# Residue replacements in a minibinder against S-adenosylmethionine:tRNA ribosyltransferase-isomerase

The target was S-adenosylmethionine:tRNA ribosyltransferase-isomerase.

Target sequence: MKLEELRFDRPPSLQATRPPEDRGLERDQVRLLISSPRGHEHASFRDLPKFLPQGTLLVVNRSATLPASLPARSDAGEFVLNLSTRLGNGIWIVEPRWSADRPGPLPLRPGETLEVAGLSARLIARYPGLHRLWLAAVDGDAEAAMGAKGSPIRYKYVEPPYPALDAYQTLFSAIPGSAEMPSAGRPFTTRGIRELFARGIRIADIVLHTGVSSLEVEAEEVERQPMYPEPYAVPPTTARAINAARTKGRPVVAVGTTVVKALESAWDGETVQPRAGFTRLLVHPGRPIRTVDGLLTGFHDPEASHLAMLYALADPDLIRGAYAEGTRAGYLWHEFGDSHLILRNGE

Starting minibinder: MKKKRRLTEEDLKKLKEIFKKLKKDGLDSSDFVKKVKEYLENPEDFDFEFDEDDDVFLFHFEFDYDLDIVLFDKLDKQFFFLRLEDIFQ

In silico complex, binder last:
Amino acid sequence: MKLEELRFDRPPSLQATRPPEDRGLERDQVRLLISSPRGHEHASFRDLPKFLPQGTLLVVNRSATLPASLPARSDAGEFVLNLSTRLGNGIWIVEPRWSADRPGPLPLRPGETLEVAGLSARLIARYPGLHRLWLAAVDGDAEAAMGAKGSPIRYKYVEPPYPALDAYQTLFSAIPGSAEMPSAGRPFTTRGIRELFARGIRIADIVLHTGVSSLEVEAEEVERQPMYPEPYAVPPTTARAINAARTKGRPVVAVGTTVVKALESAWDGETVQPRAGFTRLLVHPGRPIRTVDGLLTGFHDPEASHLAMLYALADPDLIRGAYAEGTRAGYLWHEFGDSHLILRNGE
Amino acid sequence: MKKKRRLTEEDLKKLKEIFKKLKKDGLDSSDFVKKVKEYLENPEDFDFEFDEDDDVFLFHFEFDYDLDIVLFDKLDKQFFFLRLEDIFQ
Repeated sequence: MKLEELRFDRPPSLQATRPPEDRGLERDQVRLLISSPRGHEHASFRDLPKFLPQGTLLVVNRSATLPASLPARSDAGEFVLNLSTRLGNGIWIVEPRWSADRPGPLPLRPGETLEVAGLSARLIARYPGLHRLWLAAVDGDAEAAMGAKGSPIRYKYVEPPYPALDAYQTLFSAIPGSAEMPSAGRPFTTRGIRELFARGIRIADIVLHTGVSSLEVEAEEVERQPMYPEPYAVPPTTARAINAARTKGRPVVAVGTTVVKALESAWDGETVQPRAGFTRLLVHPGRPIRTVDGLLTGFHDPEASHLAMLYALADPDLIRGAYAEGTRAGYLWHEFGDSHLILRNGE
Repeated sequence: MKKKRRLTEEDLKKLKEIFKKLKKDGLDSSDFVKKVKEYLENPEDFDFEFDEDDDVFLFHFEFDYDLDIVLFDKLDKQFFFLRLEDIFQ
């Protein structure tokens, strides 16, 4: 797949700059675009139960968002350090930025010691092949430092007043570890869950702790894009539920691209396995999706790896048509934006 | 796909010994990679990728759709073994 196949124009005005709650809406009052072999339909997220096939198993991500943007200092001055991914033993993948609004690179050097929210951190090296990321050894309790001095990771399109951490959590947030919200779950409410259950829709979960998602695909062939590891786990109960649904011909729908990544990482060629580990999986059209029949997600930026996943899930012409329709109809992008339900089958 | 074996404590001890010898002798990265490959050259034992920067050797050892990550910090002369523990504690 060529990188240019992931290009399209998205007007800057289609960026959601604030949570729906700050626009006079409830979380579930965002829009829903439904794309299937029958074409595209427009709805409200509140209508989701009407568009899911009977007996559908939804799979959600239970990862909770960390306040992972920390004030940092080096000999070169003050900046922001986003703690993207915990690798264990005090090792993190980190993203230095001039500010929340200004990405790097910064003139940092391997071996440099940083002050990070009152902790000491040593830069080891840039992450190989991903020049905006570093491997760092953080000395001390990074989560306590986040609680005391951290902020949610945000990008330039978010306008003040800046949302608190609660705006970056979903109904499913339970296990802290993500640098960025698994935002596909954000519009879900307890009322919406009751309606799903009343229609016989079931819910299972995984955990995948997402790192920073600001990285565009830079390789000319999408399949060659370097990927950094992310922690994930598929519980035995979820593996059994998915395998049972597949045997019975019942649809499996992922809530978020992070769920697709976790389930495909746990696919052994025949079934979904209970797994816990790191994944570097890039889902693209050359690797057929085996674990899910649909995806509920947001709208993804041009050249994002998530867009390659959408082309692996459904006909590329359907996806291009969906993005053209979403743009024409004024759907909003990013973590506070609107939702997109993609169903591979024409149900 | 056939299961590859996981790095053991003995494997980690051997990798640490290789790293200590190379940092003592001042050998370049090609000697280190060669020695790691010689230890791991049995193709049934491991599936791994190697990445290098001026300041790090990074090995990704794939095992049953998971990764063991071995990081060698060239400047600080440190070895890190990274394996995900249970995140559902």

All structures and outcomes described here were computed, and none was measured.

## H60F and D66N

With the starting design as the template, H60F and D66N raised predicted affinity. In the binder's second strand, His60 had hydrogen-bonded to target Tyr127 and rested against Arg280. Phe60 gave up the hydrogen bond but lay against both Pro229 and Arg280, suggesting that a nonpolar ring suited this surface. In the third strand, Asn66 settled against target Ala276, which Asp66 had only grazed. Neither replacement was tested alone, and both entered the template.

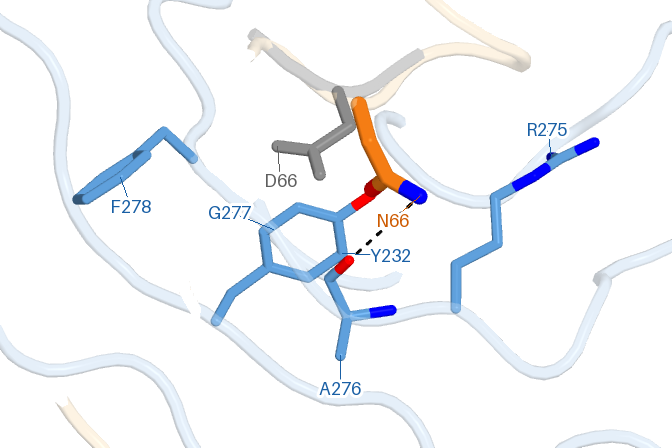
D66N beside target Tyr232 and Arg275 to Phe278, with the old side chain gray, the new one orange and target residues blue. These views use one predicted model apiece and draw its polar contacts as dashes; the discussion ignores those that don't recur across predictions.

## D53F and D86Y

Introduced together, D53F and D86Y severely compromised predicted affinity. Binder Asp53, in a loop, had touched target Pro128, while Asp86 in the third helix had skimmed Arg86, Gly88 and Asn89. The mutant could not be placed reliably on the target, so contacts did not explain the loss. The template was retained.

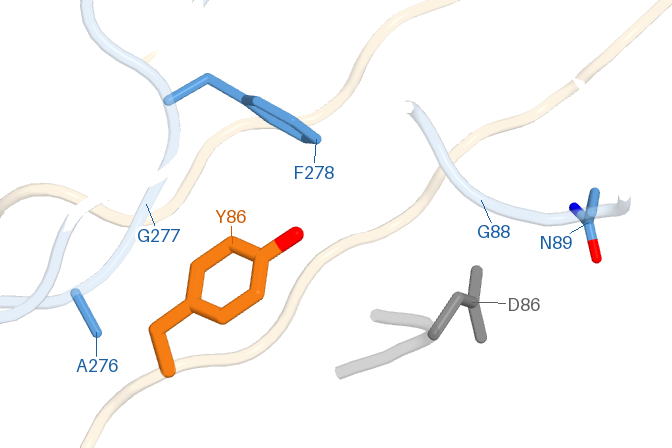
D86Y, overlaid on the template's pose, near target Gly88, Asn89 and Phe278.

## L67D, I69V and L82M

Incorporating L67D, I69V and L82M sharply reduced modelled affinity, and the mutant was set aside. In the binder's third strand, Leu67 and Ile69 had covered target Phe278, with Ile69 also reaching Pro229. In the fourth, Leu82 had met target Leu87 and Ile91. Several hydrophobic contacts were thus altered at once, and without a dependable pose no single replacement could be blamed.

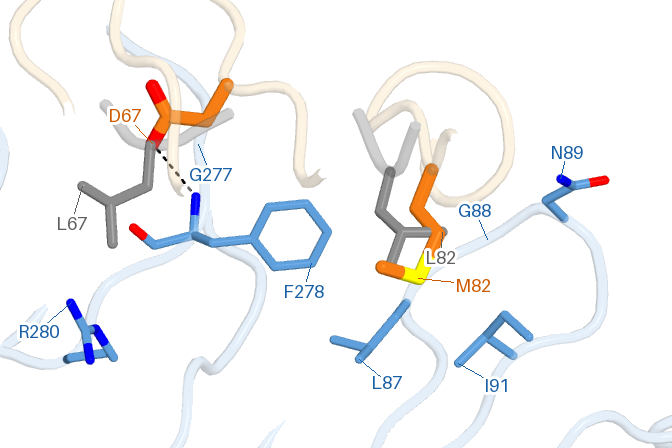
L82M and L67D with target Leu87, Ile91, Phe278 and Arg280.

## F60W

F60W was flagged for a large predicted loss of affinity, and the template kept Phe60. That ring had fitted against target Pro229 and Arg280, whereas the tryptophan mutant had no well-defined binding mode. Since both side chains are aromatic, the larger indole may have been too bulky for the site.

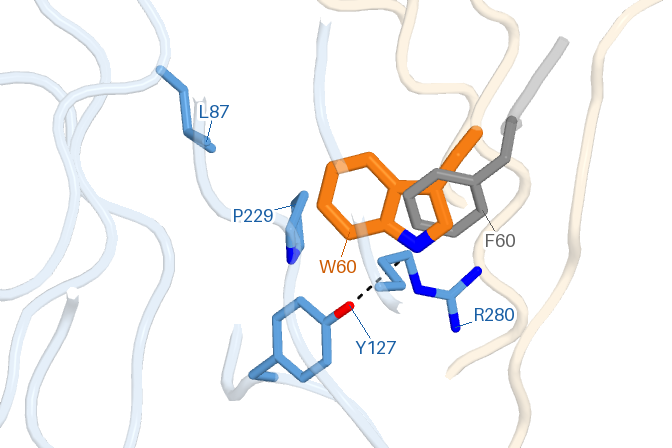
F60W among target Leu87, Tyr127, Pro229 and Arg280.

## D55I, D64Q and L67V

As for D55I, D64Q and L67V, the mutant was predicted to bind far worse and was discarded. Of the two binder loop residues, Asp55 had contacted target Pro110 and Ala125, while Asp64 had lacked a stable partner. Leu67 had engaged target Phe278 through both packing and a backbone hydrogen bond. No trustworthy pose emerged, leaving the cause unresolved.

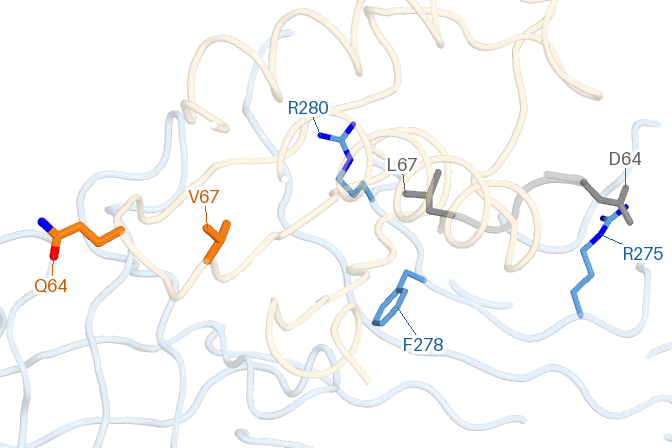
L67V and D64Q, overlaid on the template's pose, near target Arg275, Phe278 and Arg280.

## L82A

Relative to the template, L82A greatly lowered computed affinity. Binder Leu82 had spanned target Leu87 and Ile91, but alanine reached only Leu87, and binder Ile87 also lost its contact with that leucine. A methyl group was probably too small to cover this hydrophobic patch. Leucine was kept.

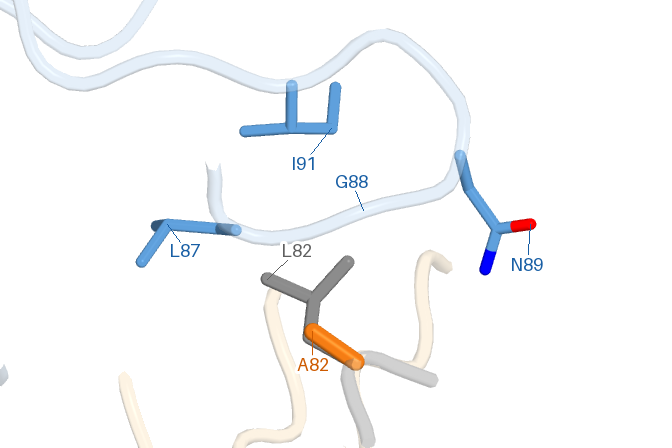
L82A facing target Leu87, Gly88, Asn89 and Ile91.

## L84P and I87V

Introduced into the binder's third helix, L84P and I87V improved predicted affinity. Pro84 preserved the leucine's contacts with target Ala276 and Gly277 and added Phe278. Val87 remained against target Leu87, Pro231 and Phe278, although it no longer reached Arg86. Compact side chains may have seated the helix more snugly, and proline is often tolerated at the start of a helix. The pair, whose effects were not separated, joined the template.

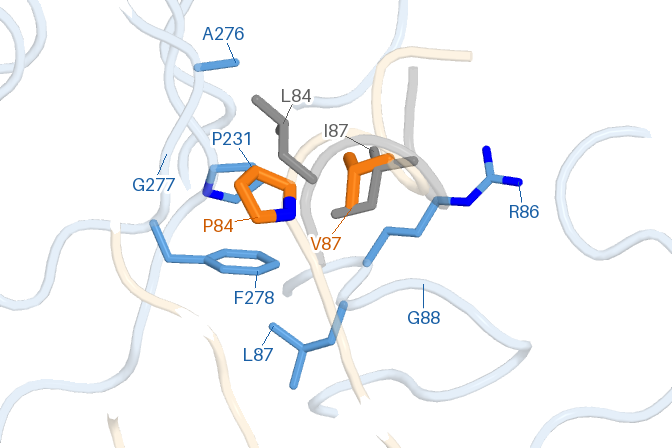
I87V and L84P with target Leu87, Pro231 and Ala276 to Phe278.

## L82F

Incorporating L82F left expected affinity about the same, and the template was unchanged. Phe82 retained the leucine's contacts with target Leu87 and Ile91 and added Gly88 and Phe278. However, binder Leu71 parted from target Ile124, and binder Val87 from target Leu87, so losses elsewhere may have offset the local gain.

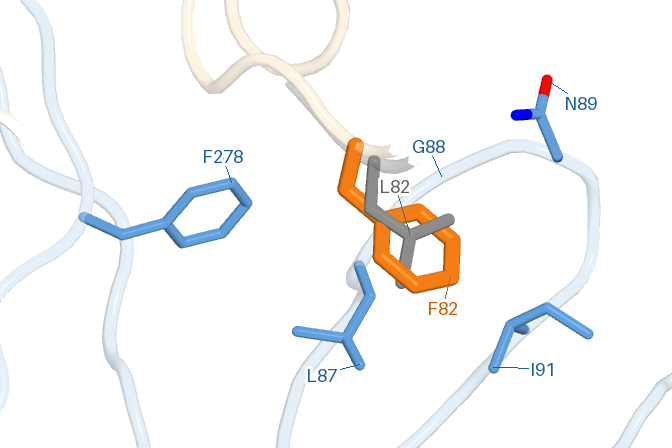
L82F with target Leu87, Gly88, Ile91 and Phe278.

## Y65N

Y65N registered as a predicted gain in affinity and was carried forward. From a binder loop, Tyr65 had lain against target Asp268 and Arg275 and hydrogen-bonded to the Asp268 backbone. Asn65 bonded instead to the backbone of target Trp267, while its own backbone remained bonded to Arg275. A small polar group apparently sufficed here, and the ring's packing was dispensable.

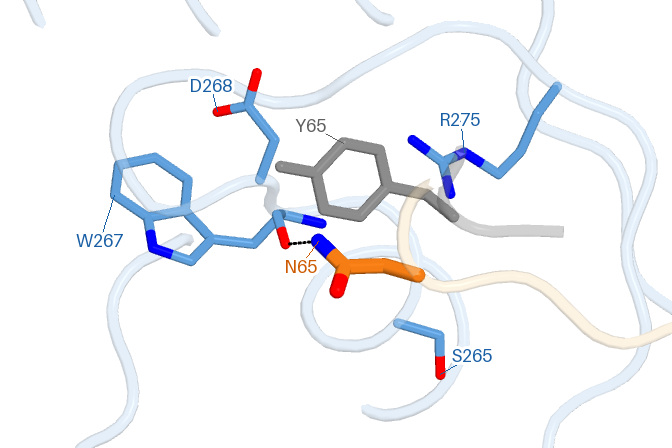
Y65N near target Ser265, Trp267, Asp268 and Arg275.

## L75Y and F80L

With L75Y and F80L, the binder ended up with weaker predicted binding, and neither was adopted. Loop residue Leu75 had rested on target Pro110, whereas Tyr75 shifted to Gly111. In the fourth strand, Leu80 still met target Ile91, though with a smaller side chain than Phe80. Binder Leu71 also lost target Ile124. Either replacement could have loosened the hydrophobic packing.

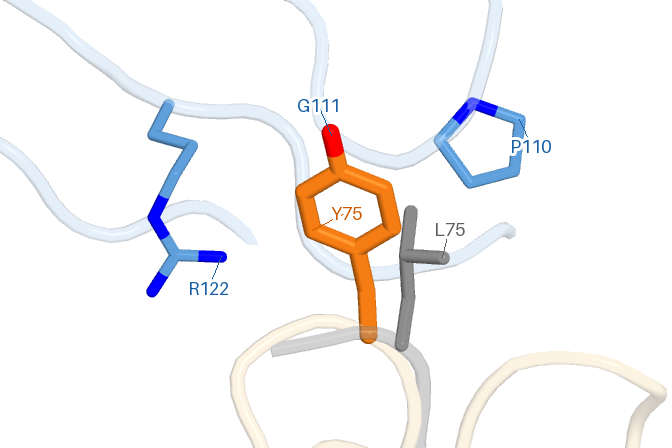
L75Y near target Pro110, Gly111 and Arg122.

## L58D, D76Y and L82F

Against the template, L58D, D76Y and L82F lowered predicted affinity steeply, yielded no reliable pose and were dropped. In the second strand, binder Leu58 had nestled among target Tyr127, Pro128 and Leu135, and loop residue Asp76 had formed a salt bridge with target Arg122. Placing a charge on that nonpolar patch and removing the ion pair were both plausible costs. The larger side chain at binder position 82 may also have contributed.

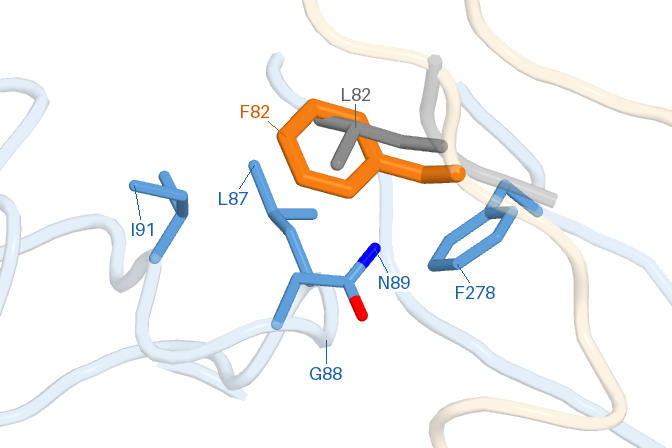
L82F, one replacement in this mutant, beside target Leu87, Ile91 and Phe278.

## F60Q

Introduced alone, F60Q compromised modelled affinity, so Phe60 stayed. Gln60 hydrogen-bonded to target Tyr127 and Arg280 but lost the ring's contact with Pro229. Elsewhere, binder Leu67 gained contact with Pro229, while binder Asp51, Val56 and Leu58 lost interactions with target Arg280, Pro128 and Tyr127, respectively. The new hydrogen bonds seemingly did not repay these losses.

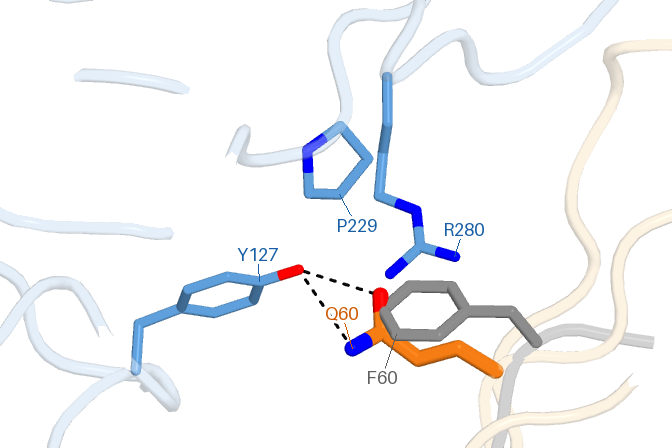
F60Q with target Tyr127, Pro229 and Arg280.

## L82F in the Asn65 template

Incorporating L82F, now alongside Asn65, reduced predicted affinity, and leucine was again retained. Phe82 once more added target Gly88 and Phe278 to its contacts, and binder Leu71 again left target Ile124. This time binder Pro84 also lost target Ala276 and Phe278, suggesting that the ring displaced the neighboring helix.

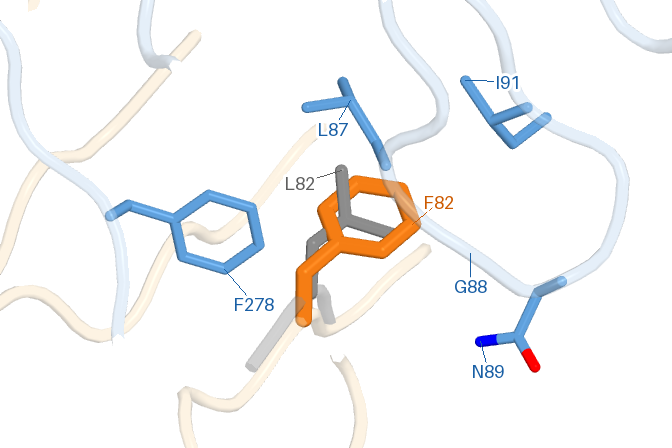
L82F in the Asn65 template, near target Leu87, Gly88, Ile91 and Phe278.

## F50E, L67D and R83G

F50E, L67D and R83G were flagged for a predicted affinity gain, and the mutant became the template. Binder Leu67 had leaned on target Phe278. Asp67 instead formed a salt bridge with Arg275, a hydrogen bond to Tyr232, and backbone hydrogen bonds with Ala276 and Phe278. In the first strand, Glu50 only brushed target Pro128, where Phe50 had made no lasting contact. Loop residue Gly83, like the arginine before it, scarcely met target Phe278.

Elsewhere, binder Asp47 replaced Asp51 as a partner of target Arg280, and binder Glu49 gained target Tyr127 and Pro128, although binder Asn65 lost its bond to Trp267. The Asp67 network offered a plausible explanation for the gain, but L67D was never isolated, and it had fared badly with I69V and L82M in an earlier template.

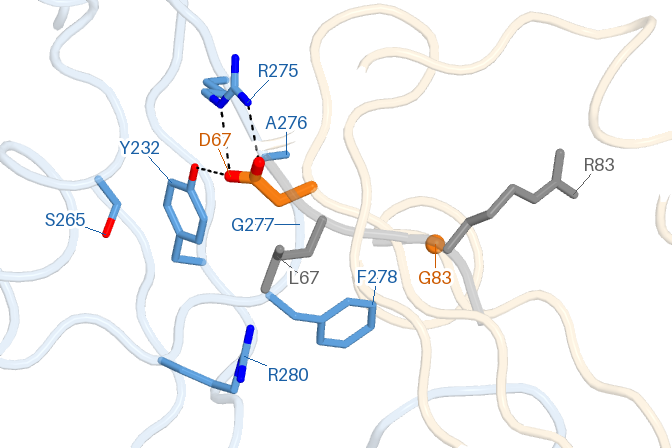
L67D and R83G with target Tyr232, Arg275, Ala276 and Phe278.

## L82F and Q89N

As for L82F with Q89N, the mutant was expected to bind far worse and was not kept. In this template, Leu82 had touched target Leu87, Asn89 and Phe278, and Phe82 exchanged Asn89 for Gly88 and Ile91. At the binder's C terminus, Gln89 had had no regular partner, and its replacement merely grazed target Arg86. Binder Asp64 gained a salt bridge with target Arg275, but binder Asp47 lost Arg280, and Glu49 lost Tyr127 and Pro128. These distant changes suggested a shift of the whole binder, although neither replacement could be held solely responsible.

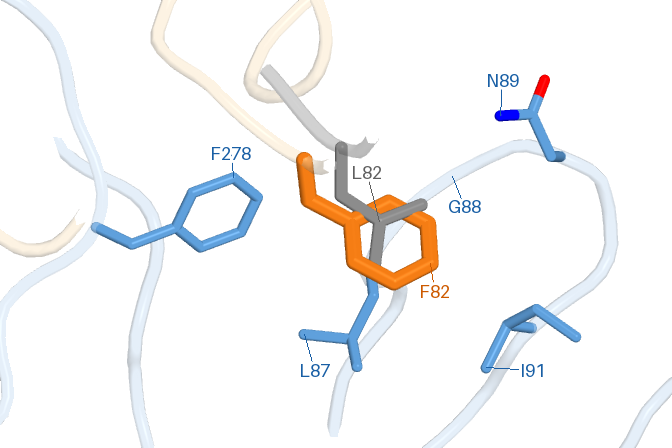
L82F, from the mutant also carrying Q89N, near target Leu87, Asn89, Ile91 and Phe278.

## The final design and the target's preferences

The best design carried F50E, H60F, Y65N, D66N, L67D, R83G, L84P and I87V. It was predicted to bind far better than the starting design, and its interface was modelled with confidence.

Final sequence: MKKKRRLTEEDLKKLKEIFKKLKKDGLDSSDFVKKVKEYLENPEDFDFEEDEDDDVFLFFFEFDNNDDIVLFDKLDKQFFFLGPEDVFQ

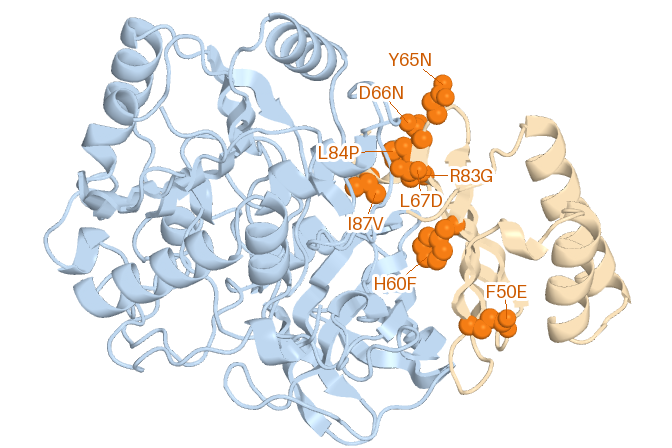
The final complex, with the target pale blue, the binder pale orange and side chains that differ from the start as orange spheres.

The predictions favored a hydrophobic sheet face with closely matched side chains. Binder Val56, Leu58 and Leu71 covered the target surface around Pro128 and Leu135, Ile69 met Pro229 and Phe278, and Phe80 met Ile91. Single replacements gave the clearest evidence, favoring phenylalanine at binder position 60, leucine at 82 and asparagine over tyrosine at 65. In the helix, the compact pair Pro84 and Val87 was preferred, beside Phe88, which lay against target Val207, His209 and Pro231 to Ala233.

Around this face, the favored design paired acidic side chains with target arginines: Asp47 and Glu49 with Arg280, Glu62 and Asp67 with Arg275, and Asp73 and Asp76 with Arg122. The predictions disfavored tryptophan or glutamine at binder position 60 and alanine at 82, where phenylalanine was neutral at best despite its extra contacts. Less certainly, because the replacements came in groups, they also disfavored a charge at position 58 and bulky residues in place of binder Asp53, Asp55, Asp76 and Asp86.